Fitting a minibinder to a PadR transcription regulator

A surface that mixes charged and nonpolar groups poses a double problem: a binder must cover the nonpolar side chains without stranding the neighboring charges away from water or a partner. The site studied here, on a bacterial transcription regulator containing a PadR N-terminal domain, was of this kind, with tyrosine, leucine, valine and threonine lying among lysine, arginine and glutamate.

Target sequence: MNGITEMLKGVLEGMILEIINQHETYGYEITNNLQKYGFEDIVEGTVYTVLLRLEKKNLVVVTKKKSSVGPMRKFYSLNEAGKQELELFWQRWAFISGQIDKLKESKNDER

Starting minibinder, 94 residues: GKVSKKEIEKVVKKVVDEIAEGESALEKIFRLLLNVLQGTYEIEDEDEDDSSPEDLLELMLEDKGEEFSDPEIVKAARAAMKKAEKKVRKILAQ

Structure prediction before any mutation:
Amino acid sequence: MNGITEMLKGVLEGMILEIINQHETYGYEITNNLQKYGFEDIVEGTVYTVLLRLEKKNLVVVTKKKSSVGPMRKFYSLNEAGKQELELFWQRWAFISGQIDKLKESKNDER
Amino acid sequence: GKVSKKEIEKVVKKVVDEIAEGESALEKIFRLLLNVLQGTYEIEDEDEDDSSPEDLLELMLEDKGEEFSDPEIVKAARAAMKKAEKKVRKILAQ
Repeated sequence: MNGITEMLKGVLEGMILEIINQHETYGYEITNNLQKYGFEDIVEGTVYTVLLRLEKKNLVVVTKKKSSVGPMRKFYSLNEAGKQELELFWQRWAFISGQIDKLKESKNDER
Repeated sequence: GKVSKKEIEKVVKKVVDEIAEGESALEKIFRLLLNVLQGTYEIEDEDEDDSSPEDLLELMLEDKGEEFSDPEIVKAARAAMKKAEKKVRKILAQ
């Protein structure tokens, strides 16, 4: 539990890209999704920080829509560059996790 | 740098206690400021040159528009954020 947030550095953006790719969404809903998957240490403000970065990188399409209960809010979906970045994220994750597992099991390779 | 959740909470409470608004408004401002400052300073993100607390505040105010529809509450939140940010930066400088 402790230190999971530290390990999420560099991974959180990919997780948020995945959530956005699954359906058009907004910051509060993204936060709830992450918490439902067990990342309860993630603060809502941190999610919005990542959303600002995705927008500046031009990885998302922002649509302002009127919610049923209030003024316009920003909804996010991935553009083509965002989808490509998400594919790269999953490739990097597969490589990193795979190599870390190999490193953990490399006892027989020591001399 | 990094500032702990407890340090941020202490700063936000001190700043919000100075606001002449009703208790419901103070709770909203407290939660908003806490989230902005935690998103900015609690999580070490060395590459966030575009993560100013003010930009983050405005994004969250937009997303929470119904909750923050009263212009006086929004004005109070913005003023309180400037005060809170100065205090957090002092903690970082030490």

All structures and outcomes were computed rather than measured, with each effect judged by comparing how well the modelled interfaces scored. Below, target residues are labelled as such, and all other residues and all substitutions belong to the binder.

In the starting design, which served as the first lead, helix 2 lay against target V43, E44, T46 and T49. The acidic loop after it paired with target R53 and K56, while helix 3 gathered L56, L59, M60 and D63 around target Y48.

K64L, in helix 3, was predicted to weaken binding. The lysine had formed a salt bridge with target E44, and the mutant could not be placed reliably on the target. Leucine offers a carboxylate no counter-charge, so the starting interface may have depended on this pairing.

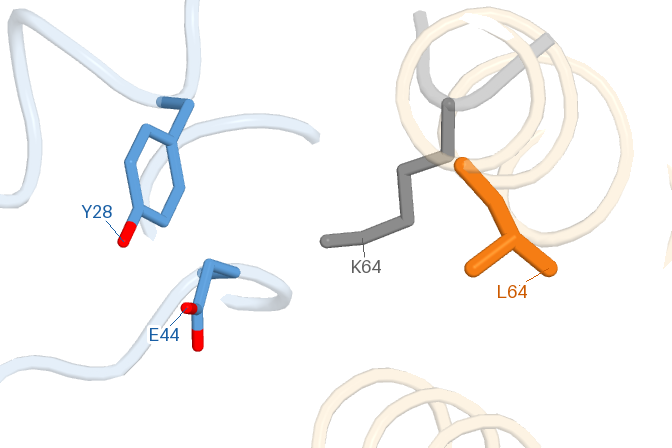
K64L near target Y28 and E44, with the old side chain in gray, the new one in orange and target residues in blue. Dashes in these pictures mark polar contacts in a single prediction; some don't hold up in repeat predictions, and the text doesn't count them.

The combination of N35Q, L56V and E62D was predicted to be neutral. In helix 2, Q35 kept the hydrogen bond to the backbone of target E44 and added contact with target V43. In helix 3, the smaller V56 touched target T49 instead of target Y48, and D62 preserved the salt bridge to target K64. Each substitution conserved its chemical class, and gains and losses elsewhere apparently balanced.

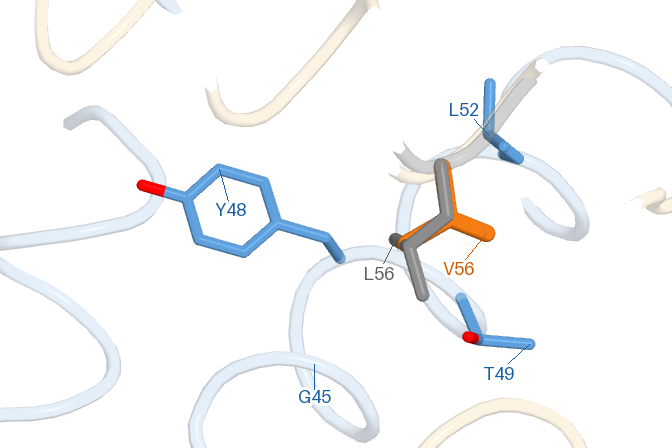
L56V beside target G45, Y48, T49 and L52.

A mutant carrying N35Q, D50P and E62Q left predicted binding about the same. Q35 hydrogen-bonded to the backbone of target E44 and G45, and Q62 exchanged its salt bridge for packing against target M72. In the loop, proline removed the contact of D50 with target K56, and D45 lost target R53. However, D49 took over the pairing with target K56, suggesting that neighboring acids could cover for one another.

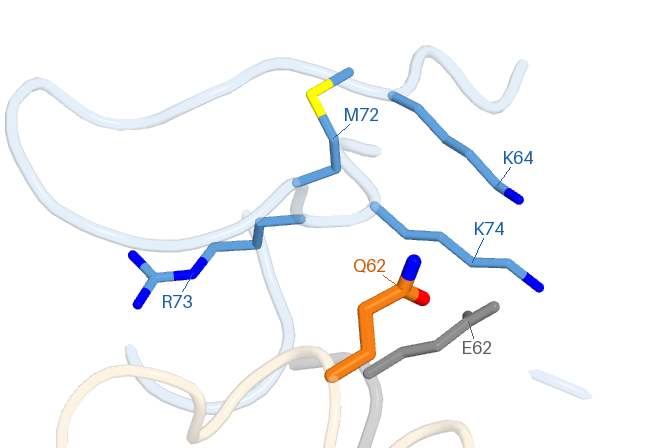
E62Q with target K64, M72, R73 and K74.

M60Y with D63E, both in helix 3, was predicted to be deleterious. M60 had rested against target E44 and Y48, while D63 had hydrogen-bonded to target Y48 and the backbone of target Y28 and formed a salt bridge with target R73. No dependable complex emerged. Glutamate keeps the charge but reaches farther, which could upset such a network, although the bulky tyrosine might equally have been responsible.

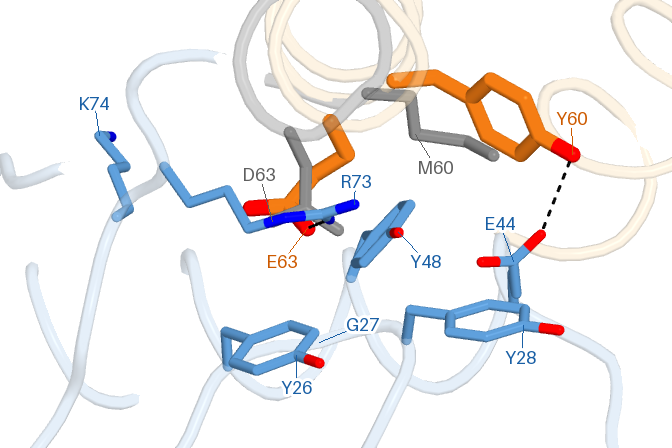
D63E and M60Y among target Y28, E44, Y48 and R73.

Together, N35R, D45N and L59V were predicted to weaken binding. They replaced an amide bonded to the backbone of target E44, a loop acid paired with target R53, and a leucine touching target Y48, L52 and K74. The mutant's position on the target was uncertain, so the cause could not be traced.

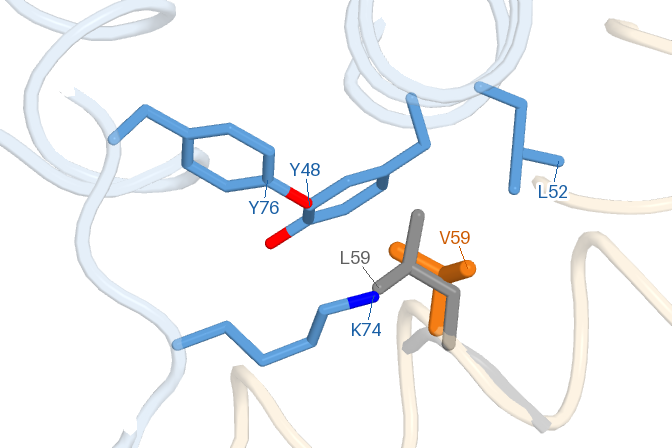
L59V facing target Y48, L52, K74 and Y76.

Weaker binding was predicted for E42S, L59A and D63R in combination. E42, in helix 2, had only grazed target V43, whereas L59 and D63 had both lain against target Y48. Placing a positive charge where D63 had paired with target R73 was a plausible cause, but there was no trustworthy structure to confirm it.

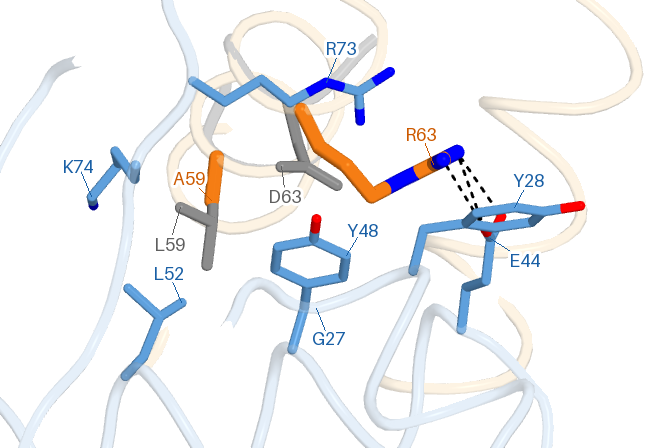
D63R and L59A near target Y28, Y48, L52 and R73.

The G39S, L56W and M60V mutant was predicted to bind more weakly, and its docking was unresolved. The backbone of G39, in helix 2, had hydrogen-bonded to target T49, and L56 and M60 had covered target Y48. Enlarging one of these nonpolar side chains while shortening the other may have spoiled the fit around the ring.

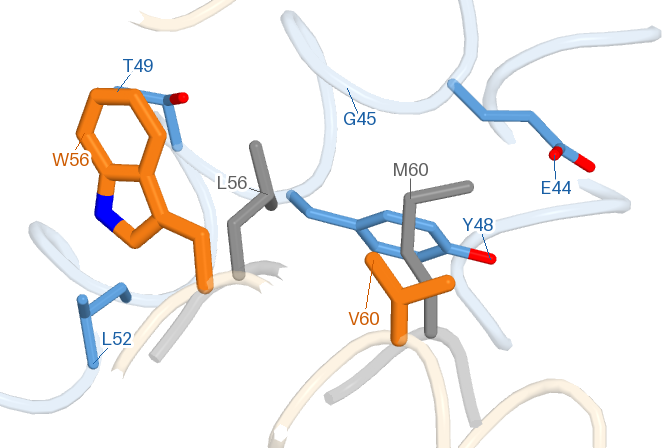
L56W and M60V with target E44, G45, Y48, T49 and L52.

Introducing L59N, D63G and E66K was predicted to be deleterious. L59 had supplied nonpolar packing, D63 its polar network, and the loop residue E66 a contact with target V69. The new contacts could not be established, but glycine removes the carboxylate and tends to destabilize helices, and asparagine is a poor substitute for a packed leucine.

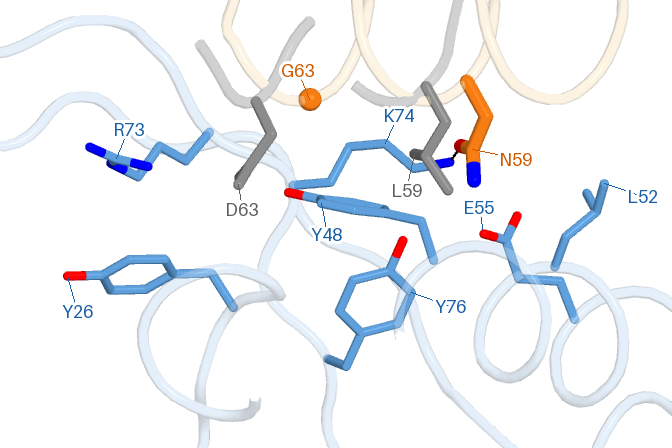
D63G and L59N beside target Y48, L52, R73 and K74.

Q38L, D50Q and L56Y jointly weakened predicted binding, leaving no well-defined complex. Q38, in helix 2, had touched target V43, D50 had paired with target K56, and L56 had met target Y48. Like the earlier tryptophan, tyrosine may have been too large for position 56, though neither was tested alone.

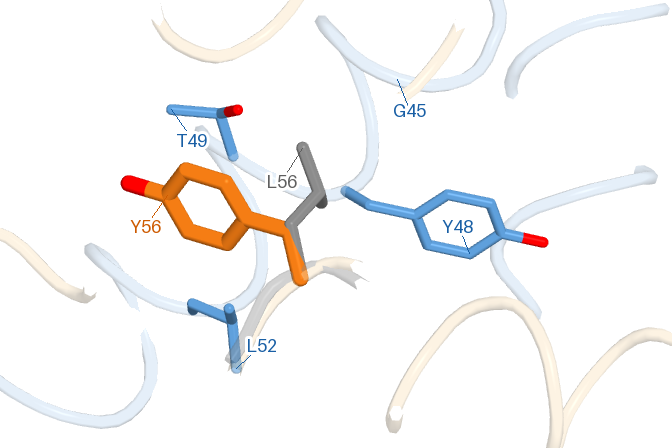
L56Y near target G45, Y48, T49 and L52.

Pairing K64L with E66Y was predicted to weaken binding. The original residues had engaged target E44 and V69, respectively, and the mutant found no convincing placement. An aromatic ring at position 66 evidently did not make up for K64L, and the starting design remained the current lead.

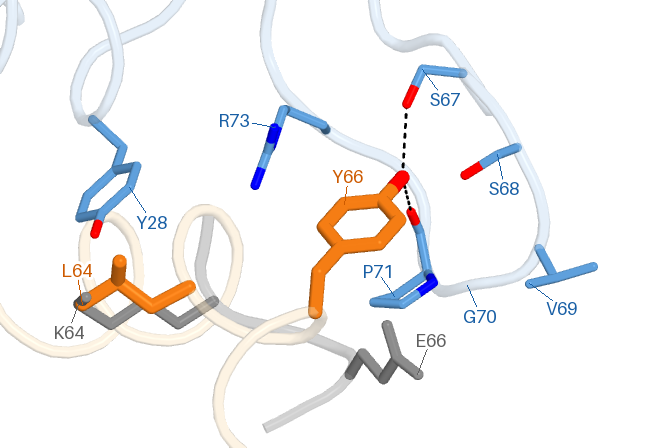
E66Y and K64L with target Y28, V69, P71 and R73.

I43Y, L56V and K64L together were predicted to strengthen binding. In helix 2, I43 had touched only target T46, but tyrosine also reached target L12, V50 and R53. V56 shifted from target Y48 to target T49, L64 made no persistent contact, and D63 gained a hydrogen bond to the backbone of target K74. The salt bridges of K64 and D45 were lost, as were the contacts of Q38 with target V43 and G39 with target T49. Because K64L had been unfavorable alone and L56V had appeared in a neutral mutant, the broader packing of tyrosine was a reasonable, though unisolated, explanation. All three substitutions entered the current lead.

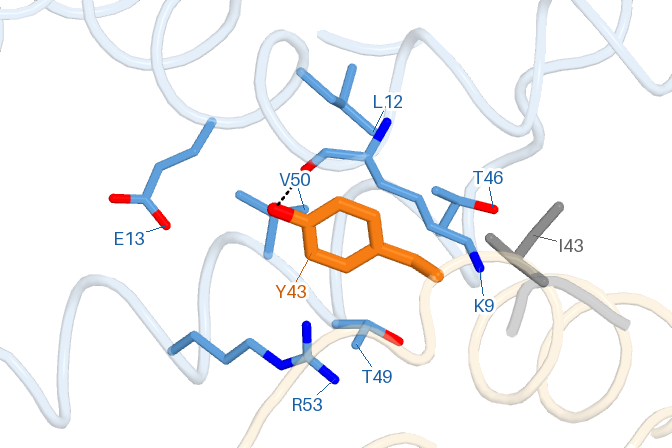
I43Y among target K9, L12, T46, V50 and R53.

D49N was predicted to be neutral and was not retained. This loop aspartate had only brushed target K56, and asparagine made no lasting contact, so there was probably little to lose by removing the charge in this background.

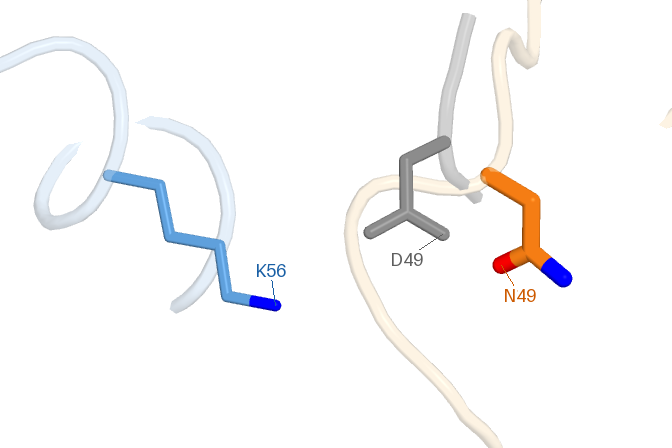
D49N beside target K56.

On its own, L59A was predicted to be beneficial, and the mutant became the current lead. Alanine kept the packing against target Y48 and L52 but no longer reached target K74, which also lost a salt bridge with E62. Meanwhile, E48 in the loop packed and paired with target R53, despite approaching the like charge of target E13. The smaller side chain may have let the binder settle differently. L59A had earlier appeared in a deleterious triple mutant, which shows how poorly a combined result can describe a single substitution in another background.

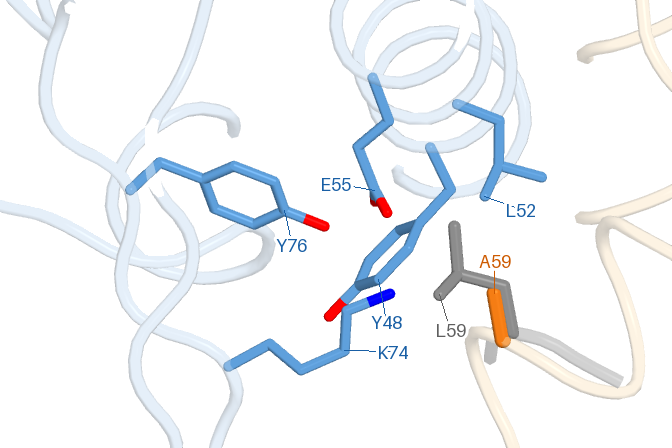
L59A facing target Y48, L52, E55, K74 and Y76.

G39L was predicted to weaken binding. In the current lead, the glycine backbone hydrogen-bonded to target T46. Leucine replaced that bond with packing against target G45 and T46, and N35 lost its bond to the backbone of target E44. Glycine probably allowed helix 2 a close approach that was worth more than the added nonpolar contact.

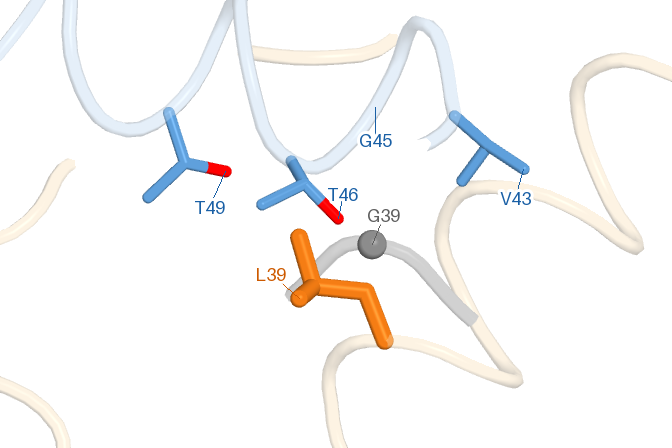
G39L with target V43, G45, T46 and T49.

The double substitution E48K and A59T was predicted to be deleterious. E48 had formed salt bridges with target R53 and K57, whereas lysine held no steady contact, so relieving the repulsion from target E13 apparently did not compensate. T59 kept contact with target Y48 but lost target L52, and Y43 and D50 also gave up some packing. Either the charge reversal or the branched, polar threonine could have contributed.

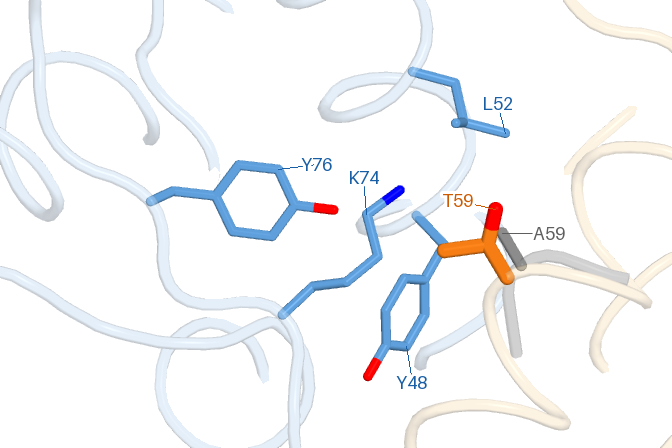
A59T near target Y48, L52, K74 and Y76.

Stronger binding was predicted for E42H with E44Q, and both were carried into the current lead. E42 had rested against target T5, while histidine only skimmed target K9, as did the binder's loop residue 44 before and after substitution. Elsewhere, Y43 gained packing against target R53 and D49 paired with target K56, while N35 lost its bond to the backbone of target E44 and E48 its salt bridge to target R53. These exchanges did not clearly explain the gain.

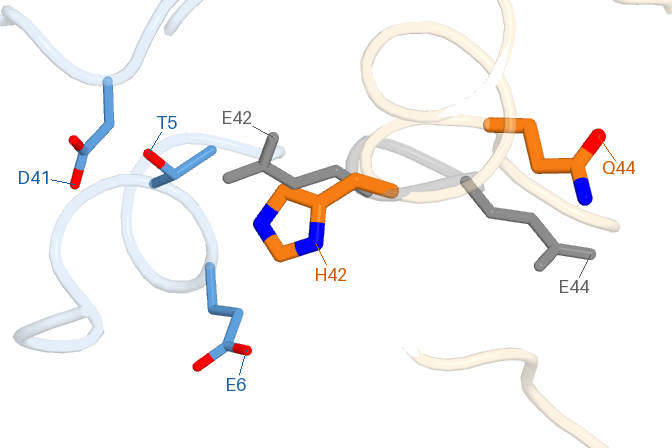
E42H and E44Q beside target T5, E6 and D41.

H42T combined with D50Q was predicted to weaken binding greatly. Position 42 stayed marginal, with threonine just reaching target T5 and K9. D50, however, had been paired with target R53, and glutamine merely grazed target K56. Y43 also lost its packing against target R53, and G39 its hydrogen bond to target T46. Removing the loop charge may therefore have loosened helix 2 as well, although the two substitutions were not separated.

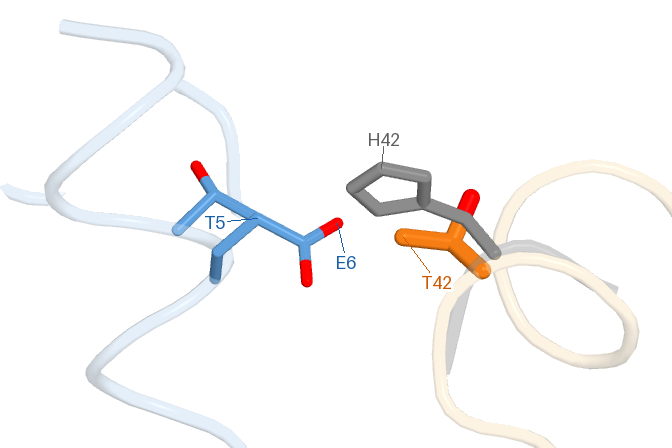
H42T near target T5 and E6.

The set N35Q, T40V and L64R was predicted to be deleterious. N35 had packed against target V43 and hydrogen-bonded to target E44 and the backbone of target G45, but glutamine scarcely touched them. Position 40, in helix 2, stayed peripheral, and R64 traded packing against target Y28 for a salt bridge with target E44. Since N35Q had appeared in neutral mutants earlier, any cost of the longer amide probably depended on its surroundings.

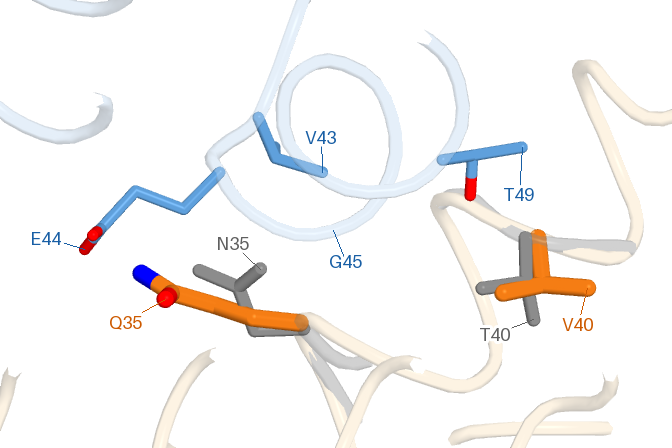
N35Q and T40V with target V43, E44, G45 and T49.

The best design overall carried E42H, I43Y, E44Q, L56V, L59A and K64L. Its interface was modelled with confidence, and it was predicted to bind far better than the starting design.

Final sequence: GKVSKKEIEKVVKKVVDEIAEGESALEKIFRLLLNVLQGTYHYQDEDEDDSSPEDVLEAMLEDLGEEFSDPEIVKAARAAMKKAEKKVRKILAQ

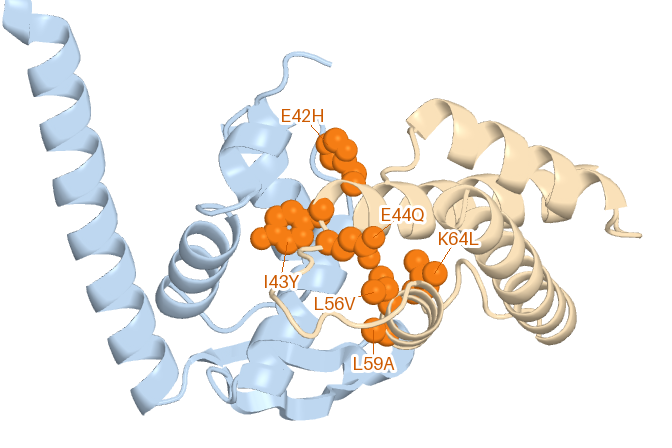
The whole final complex, with the target in pale blue, the binder in pale orange and the side chains that differ from the start as orange spheres.

Taken together, the predictions favored a helix 2 with tyrosine at position 43, spread across target K9, L12, T46, V50 and R53, glycine at 39 for backbone bonding to target T46, and an amide at 35, preferably asparagine, beside target E44 and G45. Histidine at 42 and glutamine at 44 were preferred as a pair over glutamates. In the loop, the predictions favored acids at positions 48 to 50 facing target R53, K56 and K57, although the partners shifted and not every acid was always needed.

On helix 3, the favored arrangement kept M60 and D63 against target Y48, with compact nonpolar residues alongside: valine at 56 and alanine at 59. Leucine at 64 was accommodated only in designs that also carried Y43 and V56. The predictions argued directly against leucine at 39 and, on the weaker evidence of combined substitutions, against large aromatics at 56, replacement of M60 or D63, lysine at 48 and glutamine at 50.